# Designing a minibinder against a Chryseobacterium HEAT repeat protein

The target is a HEAT repeat domain-containing protein from Chryseobacterium, or possibly one domain of it.

Target sequence: MKNSIKTIISKLYKNTITKDSFIKKYEQEQEKDVDELYIKKLIEKGIENKSASDIEEAVVLIYSDNFDNYEYIKELCDILLESWHFKHEDIVRILQDLKDPSTIDCLHKVAEMHFDYLDYDDTYQLARKSIKALSAIDNVDAINKLYILSNSKISIISEYAKKELKNKGL

The site spans several helices and loops, mixing aromatic side chains with charges of both signs. The binder has 67 residues and three helices.

Starting binder: QRRRRILNDDAFQAELRILFDAFDSGAPLEPIEIAMRRAFRTNRKLRGDDDDDDDDAEDDFIRRFFR

All structures and binding changes here come from computation, not measurement. Each variant is compared with the parent sequence, the best design up to that point. Substitutions are always in the binder.

## 1. F23I/E30L/I34F

Note on F23I/E30L/I34F: predicted binding goes down. In the parent, F23 in helix 1 lies against target K6, I9 and S10, while E30 and I34 in helix 2 meet target F86 and Y117, respectively. The variant has no reliable pose, so its contacts are unknown.

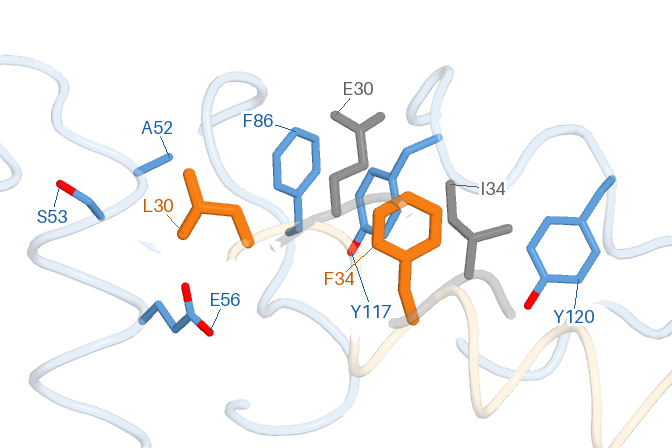
E30L and I34F near target F86 and Y117, with old side chains gray, new ones orange and target residues blue. These views use one predicted model apiece and draw its polar contacts as dashes; the text goes by what most predictions agree on, which may be fewer bonds.

## 2. E30N/K45F/R67K

Predicted affinity after E30N/K45F/R67K is about unchanged. N30 still rests on target F86, F45 gives up the salt bridge to target D122, and terminal residue 67 remains peripheral. That bridge seems dispensable here, though compensation is possible. The parent stays.

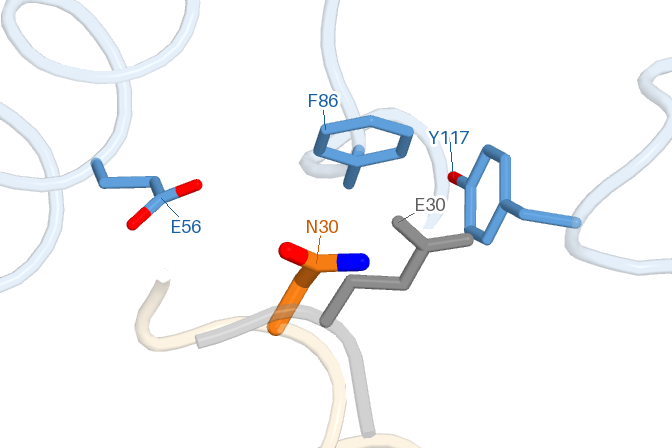
E30N beside target E56, F86 and Y117.

## 3. F20V/F23I/L29M

Under F20V/F23I/L29M, the modelled interface becomes weaker. The original side chains cover the target's first helix, with F20 on Y13 and K14 and L29 on Y13 and E56. Shrinking both aromatics may loosen this patch, but no dependable pose shows it.

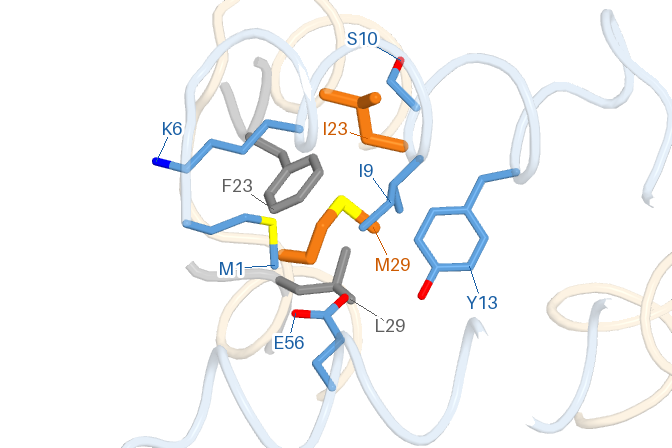
L29M and F23I near target I9, S10 and Y13.

## 4. E30P/R41Q/R44P

Here E30P/R41Q/R44P sharply lowers predicted binding. R41 in helix 2 forms salt bridges with target E89 and D121 and a hydrogen bond with target Y120. Glutamine lacks its charge, and the prolines may distort the helix. The placement is uncertain.

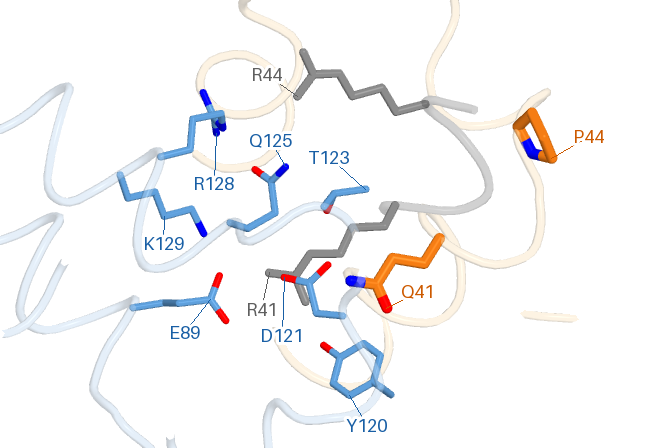
R41Q and R44P, laid onto the parent's pose, near target E89, Y120 and D121.

## 5. G26D/R37F

With G26D/R37F, the binder is expected to bind much more loosely. Loop residue G26 only grazes target K6, while R37 in helix 2 pairs with target D90. Losing that charge or the loop's flexibility could matter, though the model settles on no pose.

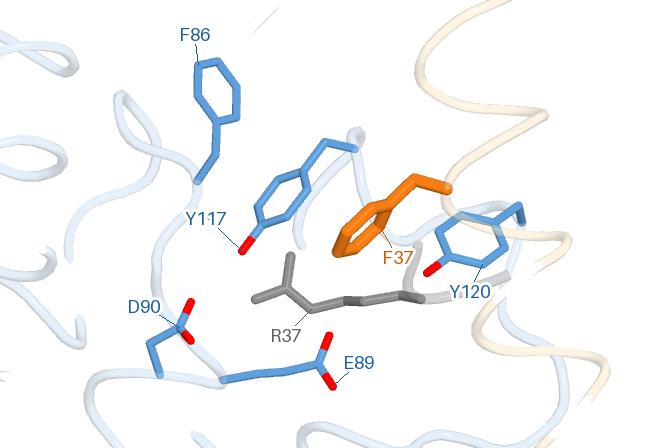
R37F, laid onto the parent's pose, near target E89 and D90.

## 6. D24Y/R38F

Note on D24Y/R38F: computed binding falls steeply. D24 hydrogen-bonds to target S10 and pairs with target K14, and R38 lies on target Y120. Tyrosine cannot supply the salt bridge, but without a trustworthy pose the cause stays open.

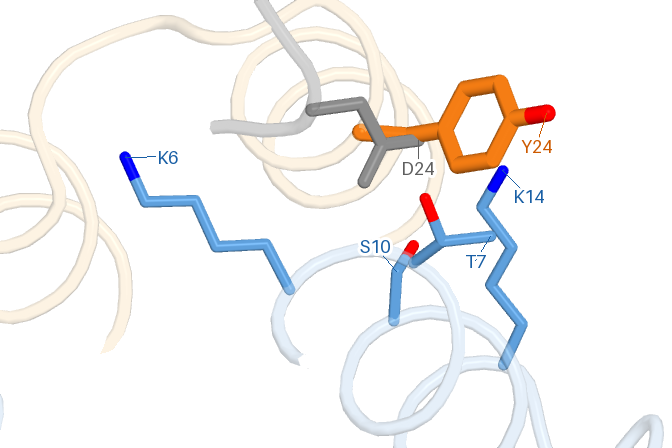
D24Y near target S10 and K14.

## 7. R37D/F66L

Modelled affinity after R37D/F66L is reduced. Aspartate puts a negative charge where R37 faces target E89 and D90, and leucine removes the helix 3 ring that contacts target Y13, V60 and Y63. Either could hurt, and the new arrangement is unresolved.

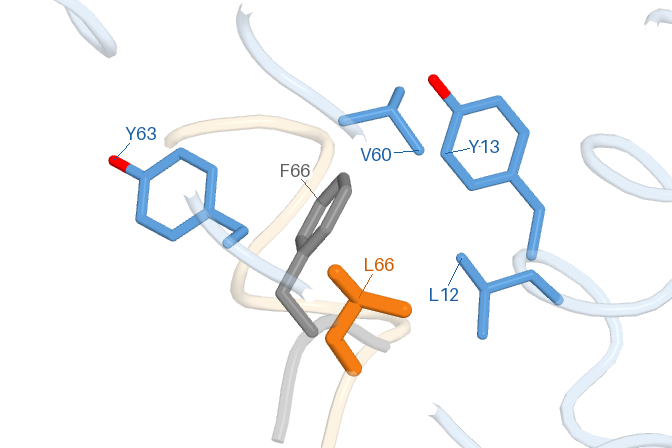
F66L near target Y13, V60 and Y63.

## 8. F23Q/R41K/D52W

Under F23Q/R41K/D52W, the predicted interface becomes much weaker, with no credible pose. Glutamine makes the F23 contact polar, and tryptophan removes the charge that pairs loop residue D52 with target K163. Lysine keeps R41's charge but lacks its broad hydrogen-bonding group.

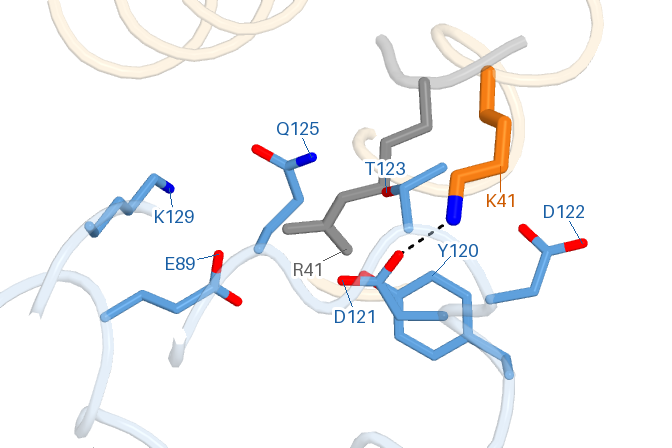
R41K near target E89, Y120 and D121.

## 9. F23I/L29Y/R37W

Here F23I/L29Y/R37W greatly lowers computed binding. Large rings replace L29, beside target Y13, and R37, beside target D90. Crowding is plausible, but the variant cannot be placed with confidence.

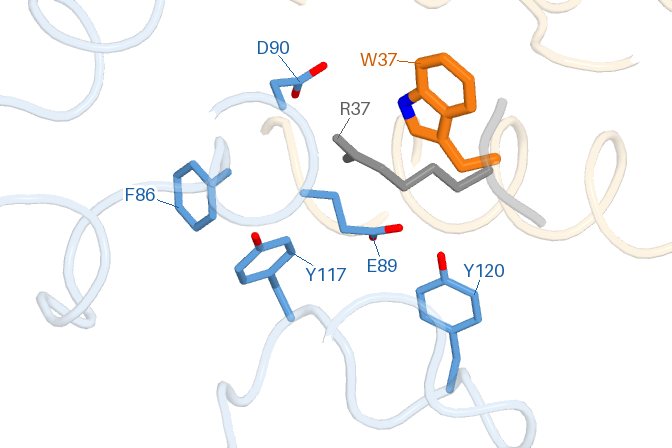
R37W, laid onto the parent's pose, near target F86, E89 and D90.

## 10. F20K/D50L

With F20K/D50L, the binder is predicted to bind far more tightly. K20 gives up phenylalanine's contacts with target Y13 and K14, and L50 in the acidic loop only brushes target T123. The pose shifts: binder F23 moves from target K6 and S10 onto K14, and binder E30 gains a salt bridge to target K87, despite nearing target E56.

Neither new side chain makes a substantial contact, so the gain may come from this repositioning. The variant becomes the parent sequence.

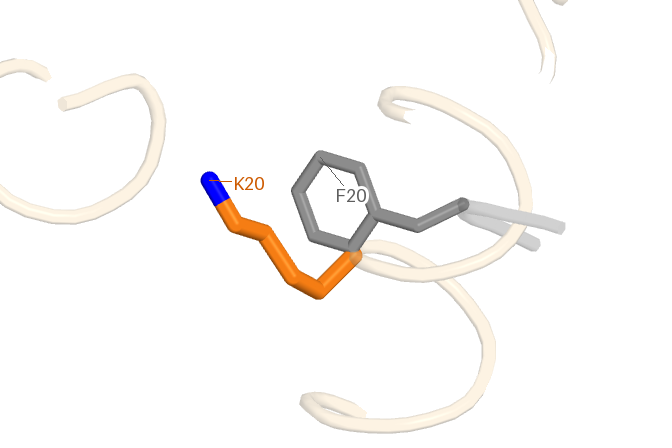
F20K, with the old binder laid onto the new pose and no target residue close enough to draw.

## 11. L29V/E30R

Note on L29V/E30R: modelled binding drops sharply. V29 still touches target Y13, but R30 keeps only target F86 and loses the bridge to target K87. The pose shifts, and binder I34 leaves target F86. Reversing the charge beside a lysine is a likely cause.

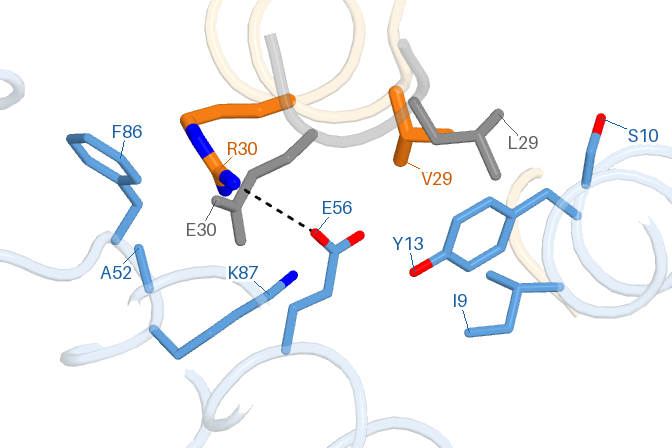
E30R and L29V near target Y13, F86 and K87.

## 12. E33R/D55A/D59E

Expected affinity after E33R/D55A/D59E is reduced. The original acids pair with target K87, R128 and R93, respectively, and all these bridges go. R33 reaches target D90 and Y13 but sits near the like charge of K87, apparently a poor trade.

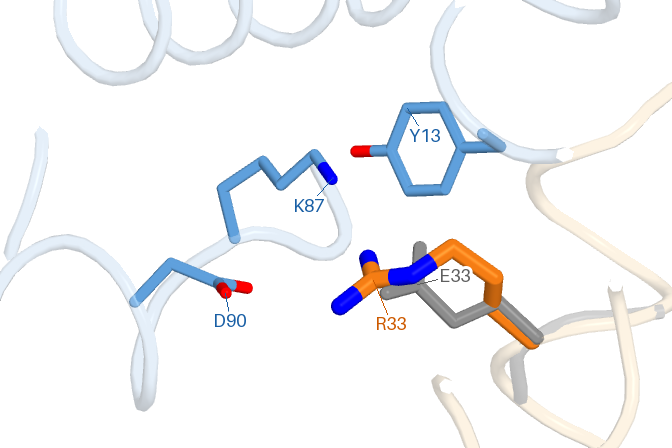
E33R among target Y13, K87 and D90.

## 13. E30K/E33G/R44Y

Under E30K/E33G/R44Y, the computed interface becomes far weaker, leaving no clear pose. R44 has little contact to lose, but both glutamates that pair with target K87 are removed. Glycine may also destabilize helix 2.

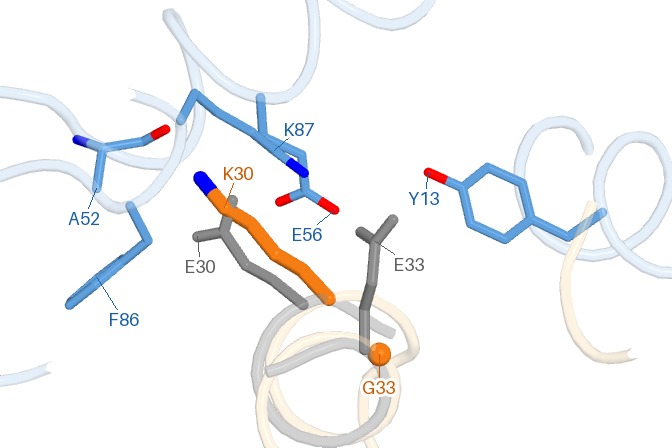
E30K and E33G, laid onto the parent's pose, near target E56, F86 and K87.

## 14. D53T/F66H

Here D53T/F66H strongly lowers predicted binding. Threonine cannot maintain loop residue D53's salt bridge to target K163, and histidine offers target Y13 a smaller, more polar ring. Their effects cannot be separated, and the pose is doubtful.

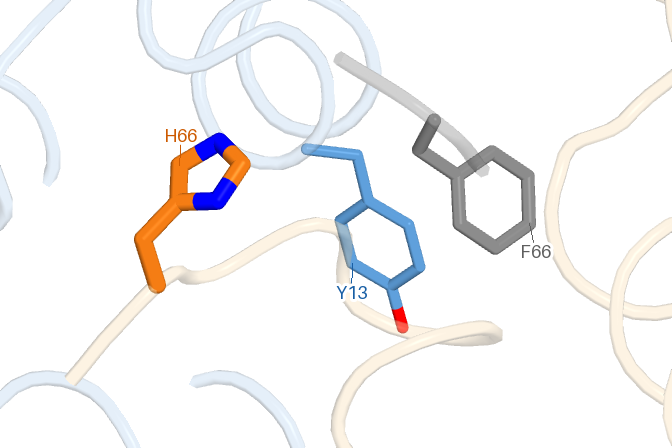
F66H, laid onto the parent's pose, beside target Y13.

## 15. E30D/R37Q

With E30D/R37Q, the binder is expected to bind far more loosely. Glutamine removes a positive charge near target K129, which would seem helpful. The shorter aspartate may struggle to reach both target F86 and K87, but no reliable pose confirms this.

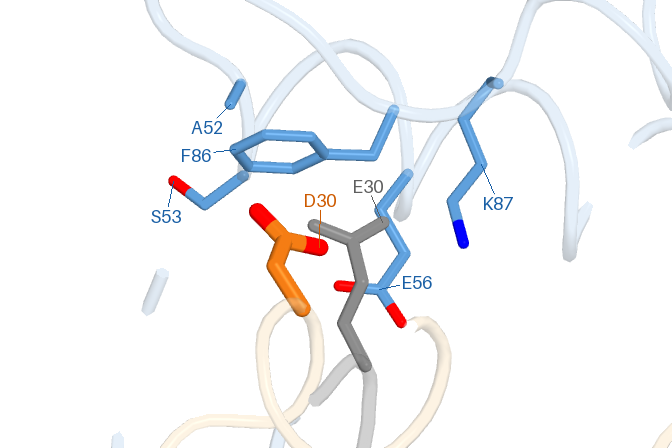
E30D near target E56, F86 and K87.

## 16. L29Y/D59E

Note on L29Y/D59E: predicted binding goes down substantially. Y29 keeps the contact with target Y13, while E59 in helix 3 loses the salt bridge to target R93. As in variant 12, the longer acid fails to pair, suggesting that length matters alongside charge. Tyrosine's bulk may contribute too.

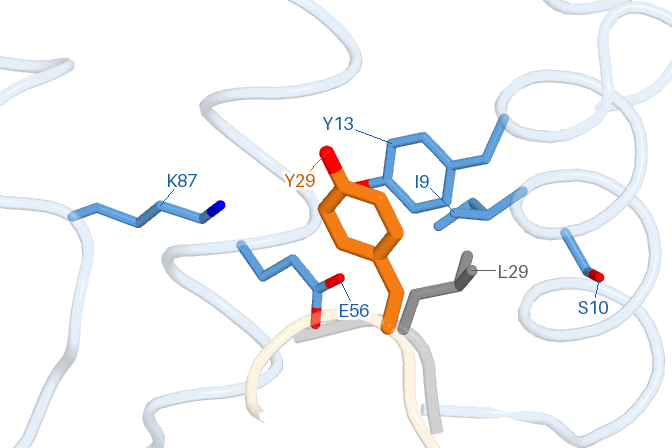
L29Y near target I9, S10 and Y13.

## 17. R2L/R37K/R41Y

Modelled affinity after R2L/R37K/R41Y is greatly reduced. Residue 2 stays off the interface, and K37 gains a bridge to target D90. Y41 keeps only target Q125, losing E89, D121 and Y120, which probably outweighs the gain. Binder E30 also loses its bridge to target K87.

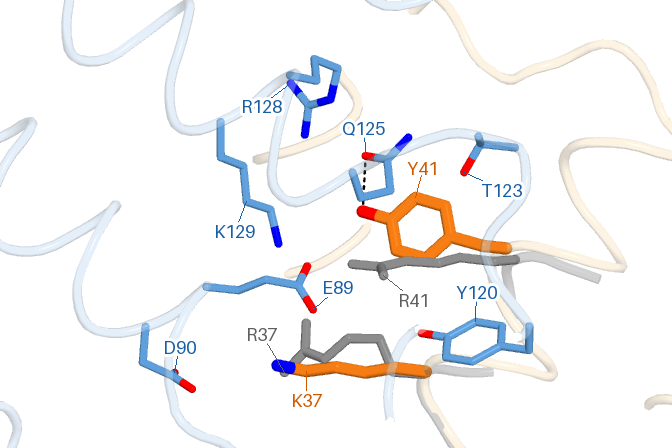
R41Y and R37K near target E89, D90, Y120 and Q125.

## 18. D21A/R41H

Under D21A/R41H, the predicted interface becomes weaker. Residue 21 has no stable target contact in either form. H41 hydrogen-bonds to target E89 and lies against target Y120, D121 and Q125, but forms no salt bridge, and the bridge from binder E30 to target K87 is lost. This acidic patch appears to prefer arginine.

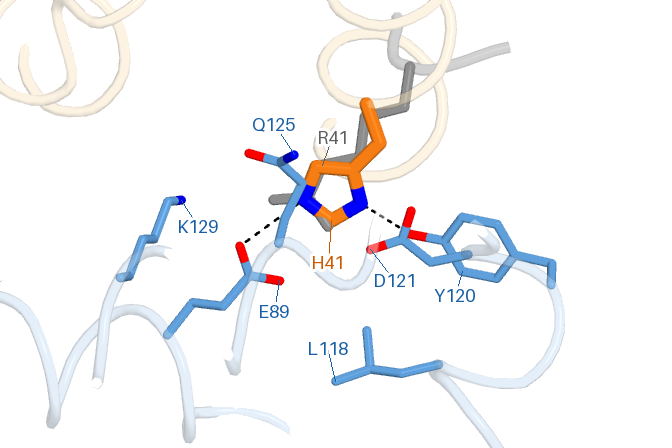
R41H near target E89, Y120, D121 and Q125.

## 19. L29V/D52S/D60Q

Here L29V/D52S/D60Q raises predicted binding. V29 adds target I9 and S10 to its contact with Y13. Where D52 only skims target R128, S52 makes a backbone hydrogen bond to it and also hydrogen-bonds to target Y160. Binder D53 gains a bridge to R128, while residue 60 remains off the interface.

The substitutions share the credit, though valine's presence here points to E30R as the likelier problem in variant 11. This variant is kept.

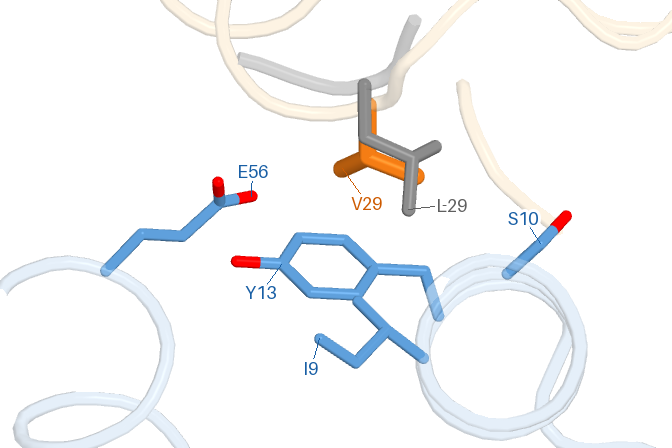
L29V near target I9, S10 and Y13.

## Final design

Variant 19 is the best overall, carrying F20K/L29V/D50L/D52S/D60Q. Its predicted binding is far better than the start's, and its interface is modelled with confidence.

Final sequence: QRRRRILNDDAFQAELRILKDAFDSGAPVEPIEIAMRRAFRTNRKLRGDLDSDDDDAEDQFIRRFFR

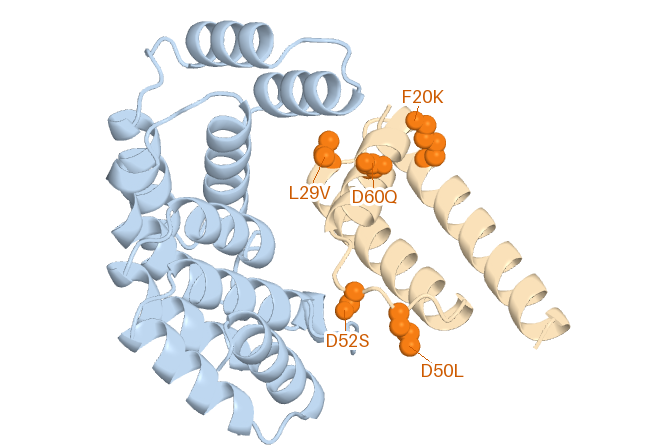
The final complex, with the target pale blue, the binder pale orange and side chains that differ from the start as orange spheres.

## What the target wants

The predictions favor an interface centered on binder helix 2. Arginine at 41 serves target E89, D121 and Y120, and glutamates at 30 and 33 pair with target K87. A compact hydrophobic residue at 29 fits target I9, S10 and Y13. Binder I34 covers target F86 and Y117, R38 rests on Y120, and the rings of F23 and F66 meet K14 and Y13.

Along the target's basic edge, the predictions favor binder aspartates at 53 for R128 and K163, at 55 for R128 and at 59 for R93, with a small polar residue at 52 for Y160. They also favor K20 together with L50, although neither grips the target.

They disfavor replacing R41, positive charges at 30 or 33, tyrosine at 29, glutamate at 59 and helix-breaking residues in helix 2. Every variant combines substitutions, so these single-position preferences remain inferences.